Researcher: The target is the HTH-type transcriptional regulator CmtR: MLTCETRETALARLGRALADPTRCRILVALLDGPGYPARLAEQLELTRSNVSNHLSCLRGCGLVVATYQGRQVRYELADAHLRRALGELLDVVLAVEPAVECVDE

The starting minibinder is: MSKKFFNKAIEKAIKYLGNPDKEYEGMYAEAKKLSKEERAEIAKEVDIEDIDDFDDDGEDLMEILKVLGQDEIREKNQ

A model of the two together, with the target as the first chain:
């Protein structure tokens, strides 16, 4: 039986994935289209190791998918709904000036 | 054709996937150790034309092994 995940726990899982600034930079880069580890590392000025580890985490969390393209692994956002949702979230948060810092209670 | 070498490479990749401190370094080292025959079997499984034509010193192969290992773990968990 697959794990029963509520909407609340699924949303929290997404939030944990987004809490890392480097993973966010990778996700934003993937909004523009598929990415490759070497190219993402160059574009974001990150090490290949750092990018590869974050992509592994994002794939494990279900936010990106990987396909083989020639000699390289091609990564892209898991589906169009995620791409659209991230775009909408960015439109909202960039339009709002933060009043206070978000903290766990 | 035997998948014996392919399965062995995947078992090695799985060994590192649960260890974030060693995942990249360990998998990179294993990718560099693969024989020509093992690399050819991996290339056939993922439909790559010529695995000897990698652009880096095994980093692309390491990434392929990582994805294959993740897929194997996911498949076993079904």
């Amino acid at each position: 039986m697959l794990t029963c995940e509520t909407r609340e726990t699924a949303l929290a899982r997404l939030g944990r994935a987004l809490a890392d600034p480097t993973r966010c930079r990778i996700l934003v880069a993937l909004l523009d289209g598929p990415g490759y580890p070497a190219r993402l590392a160059e574009q974001l000025e990150l090490t290949r190791s750092n990018v590869s580890n974050h992509l592994s985490c994002l794939r494990g969390c279900g936010l990106v998918v990987a396909t083989y393209q020639g000699r390289q692994v091609r990564y892209e956002l898991a589906d169009a709904h995620l791409r659209r949702a991230l775009g909408e979230l960015l439109d909202v948060v960039l339009a709002v000036e933060p009043a206070v810092e978000c903290v766990d209670e | 054709m035997s998948k014996k070498f392919f399965n062995k490479a995947i078992e090695k990749a799985i060994k590192y996937l649960g260890n974030p401190d060693k995942e990249y370094e360990g998998m990179y080292a294993e990718a560099k150790k693969l024989s020509k025959e093992e690399r050819a079997e991996i290339a056939k499984e993922v439909d790559i034309e010529d695995i000897d034509d990698f652009d880096d010193d095994g980093e692309d192969l390491m990434e392929i092994l990582k994805v294959l290992g993740q897929d194997e773990i996911r498949e076993k968990n079904q």

Modeller: All structures and outcomes here come from computational prediction, not from measurement.

Researcher: The first variant has K to N at position 66 and Q to D at position 70, in binder helix 4. K66 hydrogen-bonds to target S52, and Q70 to target S56 and R59. What happens?

Modeller: It ranks worse than the starting design, which remains the parent sequence. No reliable bound arrangement emerges. Both new side chains are shorter, so they may not reach those partners.

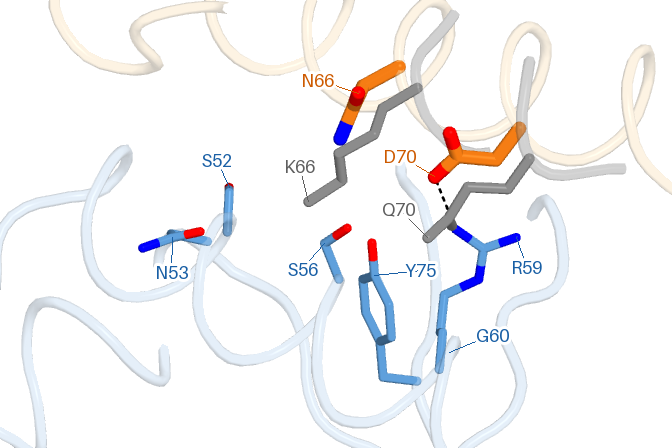
K to N at position 66 and Q to D at position 70 near target S52, S56 and R59, with old side chains gray, new ones orange and target residues blue. Here and below, any dashes link polar atoms that lie close in one sampled model; the text goes by what most predictions agree on, which may be fewer bonds.

Researcher: What about V to I at position 46, M to Q at position 62 and K to R at position 66? V46, in helix 3, rests against target Y68, M62 grazes target S52, and K66 contacts target S52 and S56.

Modeller: Computed binding goes up, and this becomes the parent sequence. I46 and Q62 behave like their predecessors, while R66 lies against both serines and hydrogen-bonds to target N53. Arginine's broad polar tip may suit this patch, though its effect is not isolated.

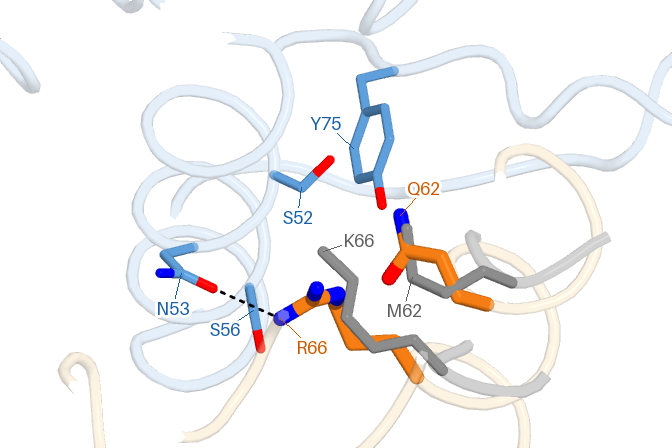
K to R at position 66 and M to Q at position 62, near target S52, N53 and S56.

Researcher: Next are Y to N at position 24, E to I at position 59 and I to V at position 64. Y24, in helix 2, meets target S49; in helix 4, E59 meets target R48, and I64 target Y68 and R71.

Modeller: This scores far below the parent sequence and cannot be placed reliably. Smaller side chains at 24 and 64 may lose packing, and isoleucine removes a negative charge beside target R48.

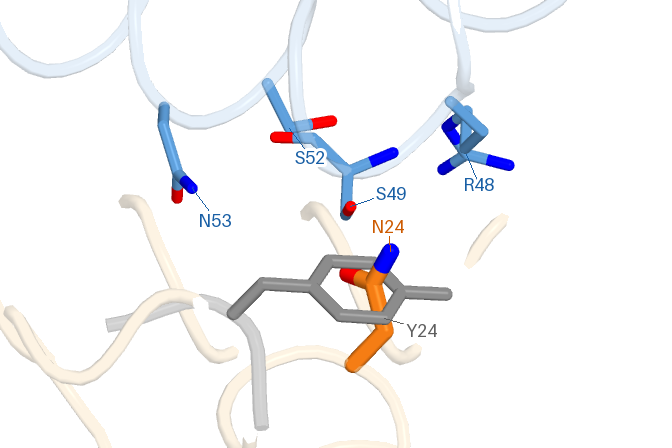
Y to N at position 24, near target R48, S49 and S52.

Researcher: And I to T at position 48, R to P at position 66 and L to Y at position 68? Loop residue I48 sits against target G70 and R71, R66 bonds to target N53, and L68 brushes target Y68.

Modeller: Predicted binding is greatly reduced, with no dependable contacts to inspect. Proline is a plausible cause, since it removes arginine's hydrogen bonding and may distort helix 4.

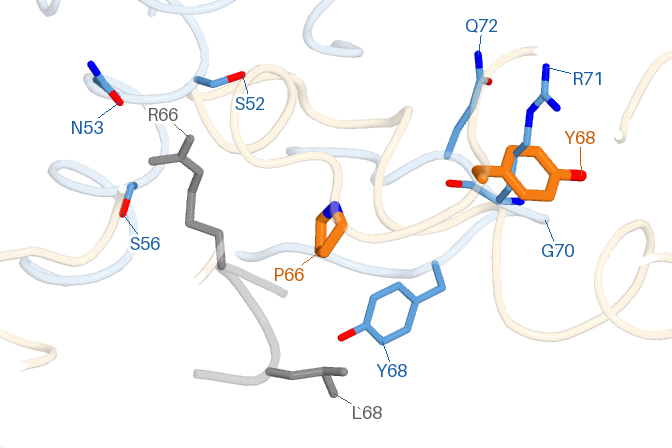
R to P at position 66 and L to Y at position 68, overlaid on the parent pose near target S52, S56 and Y68.

Researcher: How about K to E at position 4 and E to Q at position 23? K4, in helix 1, has no lasting target contact; E23, in helix 2, hydrogen-bonds to target S56.

Modeller: Predicted binding is essentially unchanged, so neither is kept. Q23 only skims target N53 and S56. Binder Q70 loses a hydrogen bond to that serine while R66 gains one, so the shifts may balance.

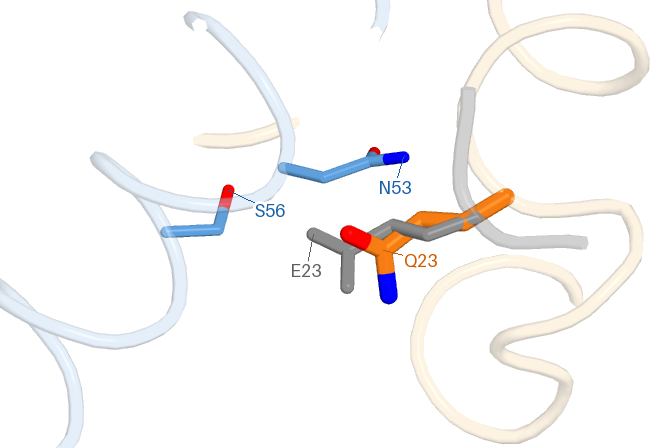
E to Q at position 23, near target N53 and S56.

Researcher: Take E to Q at position 59 and Q to S at position 62. E59 leans on target R48, and Q62 grazes target S52.

Modeller: It ranks about the same, and the parent sequence stays. Q59 keeps the packing and hydrogen-bonds to target R48, perhaps offsetting the lost charge. S62 makes no persistent contact.

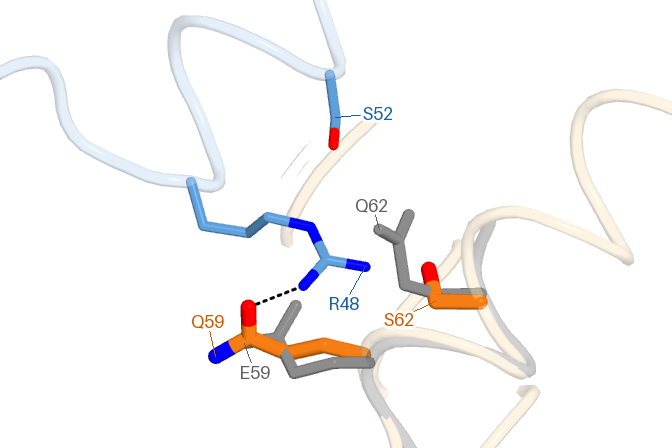
E to Q at position 59 and Q to S at position 62, near target R48 and S52.

Researcher: What of I to Q at position 48, F to A at position 54 and Q to L at position 62? Loop residues I48 and F54 both press on target R71; Q62 hardly reaches target S52.

Modeller: Computed binding drops sharply, and the binder's placement is uncertain. The loop may need its hydrophobic bulk to cradle the long side chain of target R71.

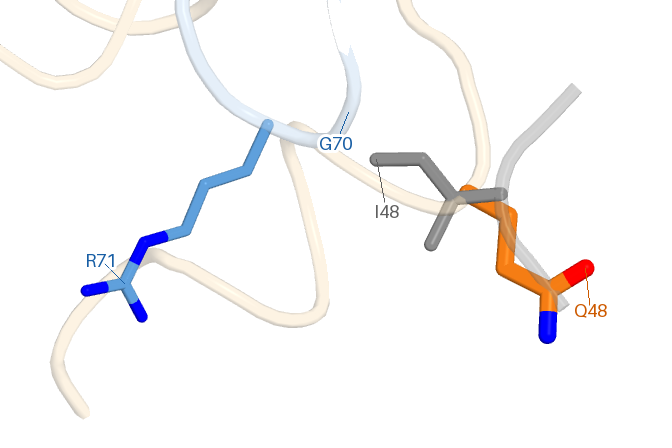
I to Q at position 48, overlaid on the parent pose near target G70 and R71.

Researcher: Then come E to L at position 23, D to E at position 57 and R to Y at position 66. E23 bonds to target S56 and R66 to target N53, while loop residue D57 has no regular partner.

Modeller: The variant ranks far worse, without a trustworthy pose. Leucine and tyrosine probably match this polar patch poorly, though the three effects cannot be separated.

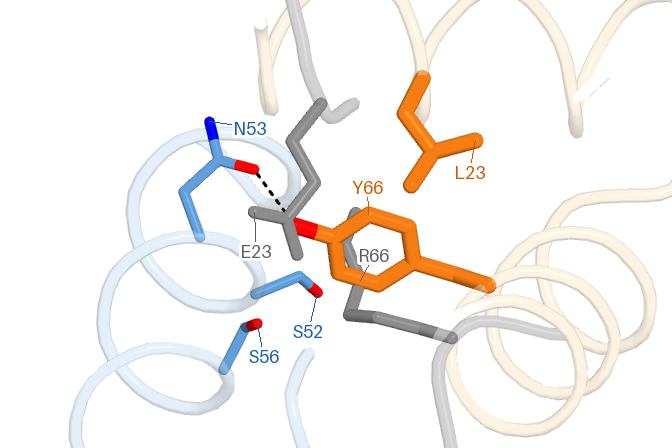
R to Y at position 66 and E to L at position 23, near target S52, N53 and S56.

Researcher: And F to P at position 54, E to W at position 63 and I to W at position 64? F54 and I64 touch target R71. E63 nestles against target P37, V73 and Y75, hydrogen-bonding to S52 and Y75.

Modeller: Together they are predicted to destabilize the complex greatly, leaving no clear docking. Tryptophan is likely too large for the niche around binder E63 and cannot accept hydrogen bonds as glutamate does.

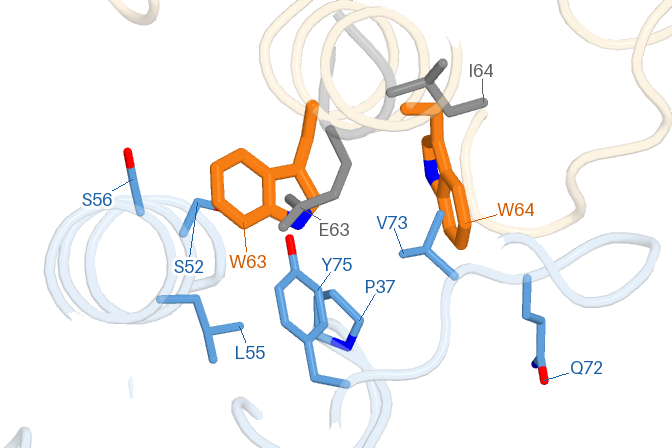
E to W at position 63 and I to W at position 64, near target P37, V73 and Y75.

Researcher: What if I to W at position 64 comes with D to W at position 71? I64 contacts target Y68 and R71; D71, in helix 4, forms a salt bridge with target R59.

Modeller: Computed binding goes down. W64 fits against target Y68, Q72 and V73 and bonds to the R71 backbone, but binder W71 finds no partner and F54 loses its packing. The missing salt bridge may outweigh the new contacts.

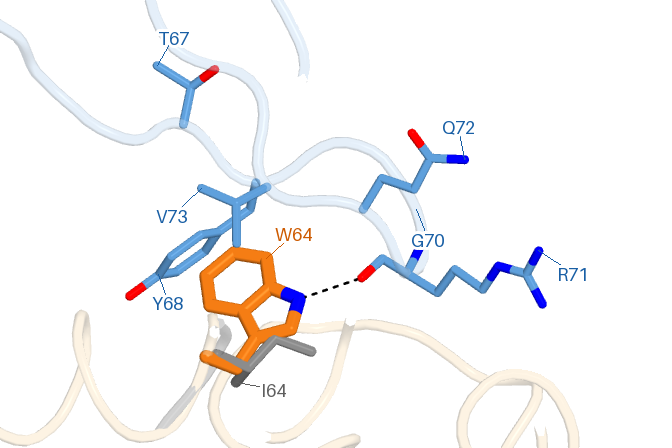
I to W at position 64, near target Y68, R71, Q72 and V73.

Researcher: Consider E to Q at position 23, E to D at position 59 and Q to E at position 70. E23 bonds to target S56, E59 rests on target R48, and Q70 bonds to target S56 and R59.

Modeller: This scores above the parent sequence and replaces it. Q23 and D59 preserve those contacts, while E70 bonds to target S56 and gains a salt bridge with R59. That charge pairing is a likely contributor. Binder R66 also shifts its hydrogen bonding from target N53 to S52.

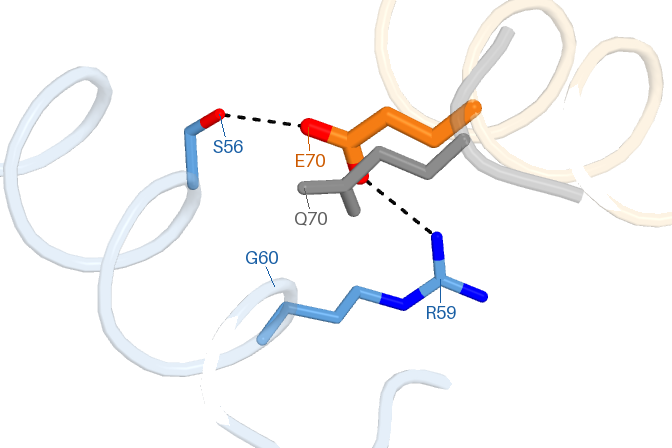
Q to E at position 70, near target S56 and R59.

Researcher: Now I to V at position 48 and E to Q at position 70? I48 touches target G70, and E70 pairs with target R59.

Modeller: Predicted binding is reduced. V48 keeps its contact, but Q70 offers target R59 a hydrogen bond in place of a salt bridge, and binder R66 loses bonds to target S52 and Y75. This suggests the charge at 70 matters.

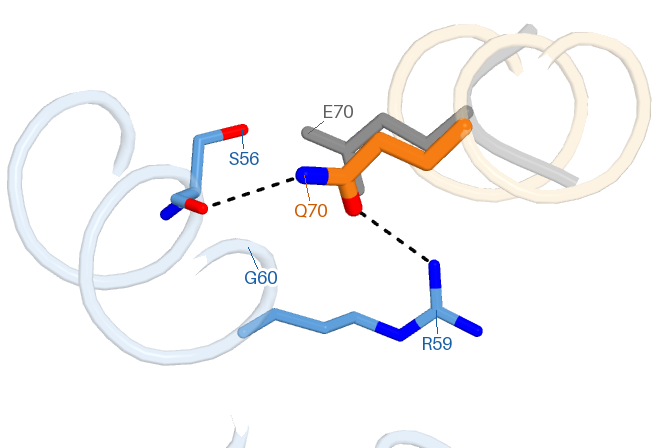
E to Q at position 70, near target S56 and R59.

Researcher: What about R to K at position 39, in helix 3, and G to A at position 69, in helix 4? Neither old residue consistently touches the target.

Modeller: The variant ranks better, and both replacements are carried forward. Neither new residue engages the target, so contacts do not explain it. Alanine may steady helix 4, as it favors helices more than glycine does.

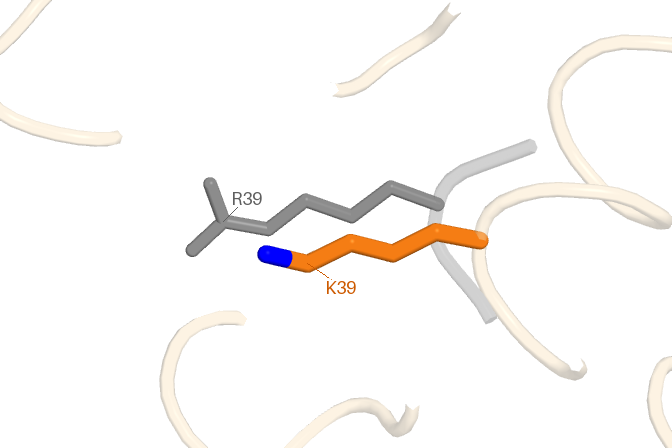
R to K at position 39, with no target residue close enough to draw.

Researcher: Next are F to Y at position 54, Q to M at position 62 and E to F at position 70. F54 lies against target R71, Q62 now hydrogen-bonds to target S52, and E70 engages target S56 and R59.

Modeller: Computed binding falls steeply, and no convincing pose appears. Methionine and phenylalanine presumably cannot replace the polar bonds made at 62 and 70.

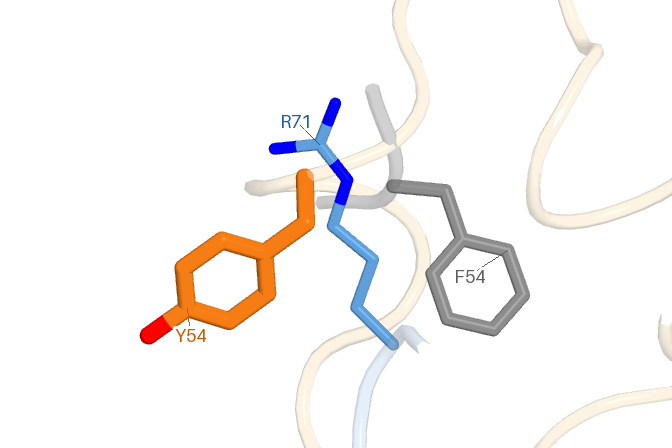
F to Y at position 54, near target R71.

Researcher: And just F to Y at position 54 with Q to M at position 62, where the old residues meet target R71 and S52?

Modeller: That also ranks far worse, even with E70 retained. Neither new residue holds a target contact, and binder Q23, I46 and D59 lose interactions too. The pair seems to unsettle the wider interface, though either replacement could be responsible.

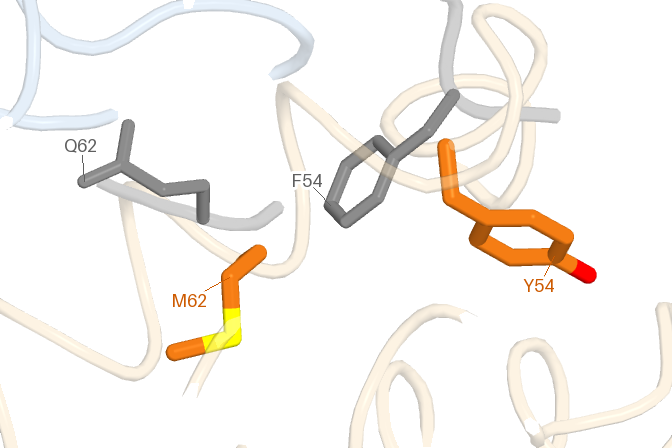
F to Y at position 54 and Q to M at position 62, with the old binder overlaid on the new pose and no target residue close enough to draw.

Researcher: How about R to V at position 66 and E to Q at position 70? R66 hydrogen-bonds to target S52, S56 and Y75, and E70 pairs with target R59.

Modeller: It scores below the parent sequence. V66 scarcely reaches the serines, and Q70 hydrogen-bonds to target S56 and R59 without a salt bridge. Both losses plausibly contribute.

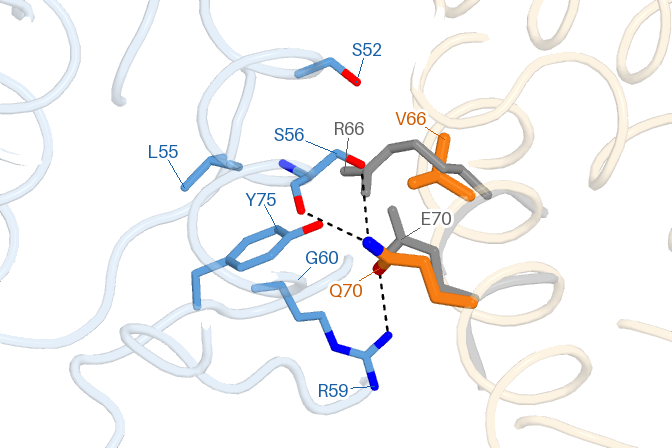
R to V at position 66 and E to Q at position 70, near target S52, S56, R59 and Y75.

Researcher: Take Q to E at position 23, D to E at position 59 and R to K at position 66. Q23 bonds to target S56, D59 now salt-bridges target R48, and R66 links target S52, S56 and Y75.

Modeller: These are predicted to destabilize the complex. E23 and E59 keep the contacts, but K66 bonds only to the serines, and binder Q62 loses its bond to target S52. Lysine's single amino group may not span the network that arginine does.

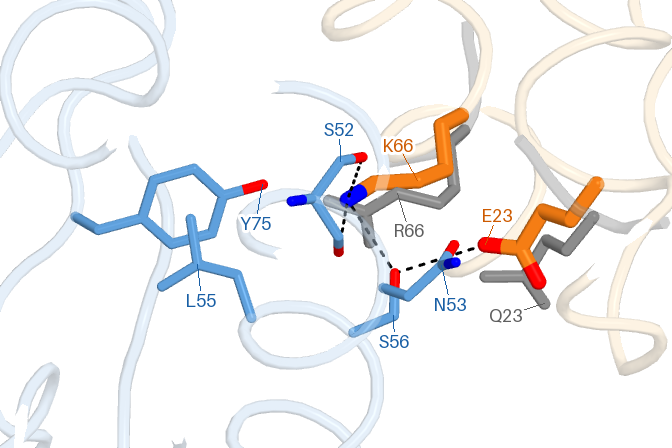
R to K at position 66 and Q to E at position 23, near target S52, S56 and Y75.

Researcher: What of F to Y at position 54, D to E at position 59 and E to F at position 70? F54 contacts target R71, while D59 and E70 pair with target R48 and R59, respectively.

Modeller: Predicted binding is much reduced. Y54 still meets target R71, E59 contacts target R48 without the salt bridge, and F70 lies on target R59 and G60. Packing apparently cannot make up for the lost charge pairs, although Y54 may share the blame.

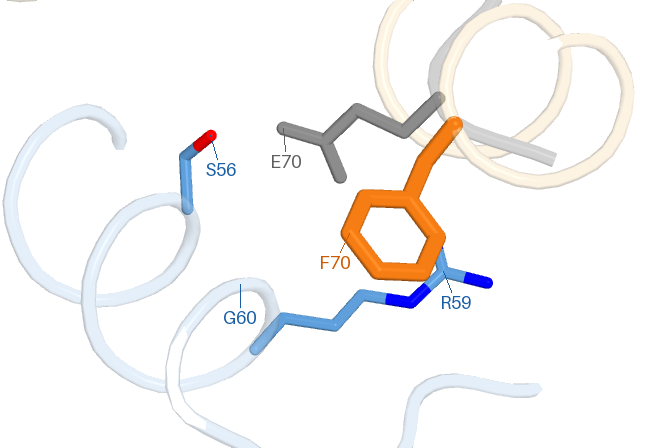
E to F at position 70, near target S56, R59 and G60.

Researcher: And D to L at position 59, E to A at position 63 and D to H at position 71? D59 and D71 salt-bridge target R48 and R59, respectively; E63 bonds to target S52 and Y75.

Modeller: It scores far below the parent sequence, with no reliable placement. Removing three acidic side chains from helix 4 probably spoils its match to this arginine-rich surface.

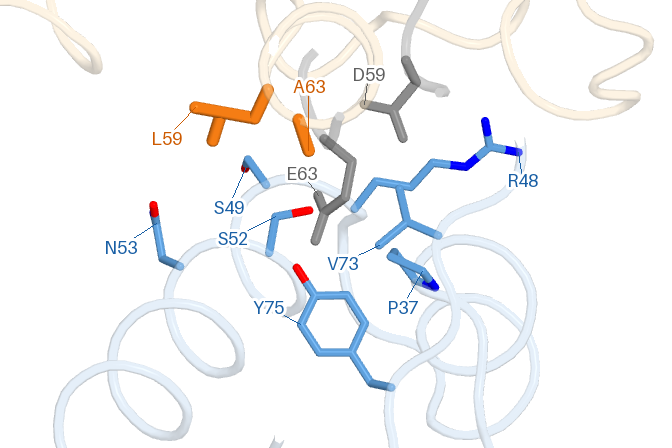
E to A at position 63 and D to L at position 59, near target R48, S52 and Y75.

Researcher: Which design is best overall?

Modeller: The variant that introduces K39 and A69, which also carries Q23, I46, D59, Q62, R66 and E70. It ranks far better than the start, with a confidently predicted interface: MSKKFFNKAIEKAIKYLGNPDKQYEGMYAEAKKLSKEEKAEIAKEIDIEDIDDFDDDGDDLQEILRVLAEDEIREKNQ

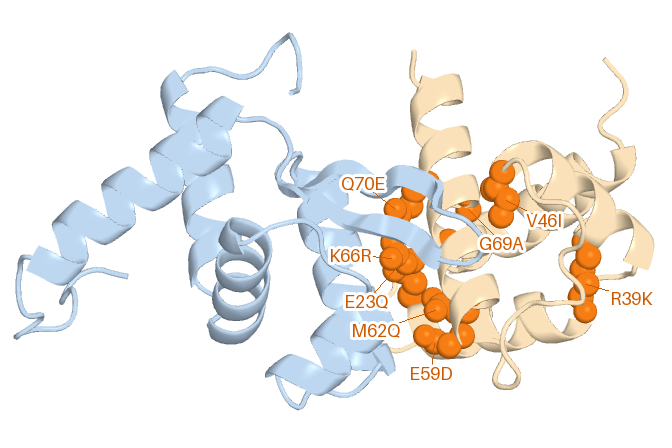
The whole final complex, with the target pale blue, the binder pale orange and side chains that differ from the start as orange spheres.

Researcher: So what does this target want from a binder?

Modeller: The predictions favor an acidic helix 4, with D59 facing target R48, and E70 and D71 facing target R59. Between them, they favor polar side chains with reach: Q62, E63 and R66 hydrogen-bond across target S52, S56 and Y75, joined by Q23 from helix 2. Hydrophobic binder residues I46, I64, V67 and L68 gather around target Y68, while I48 and F54 cover the target's G70 and R71 loop.

The predictions disfavor neutral residues at binder position 70, substitutes for arginine at 66, loss of the acids at 63 and 71, and replacement of F54. Because these changes come in combinations, each preference is an inference, with repeated support for arginine at 66, glutamate at 70 and phenylalanine at 54.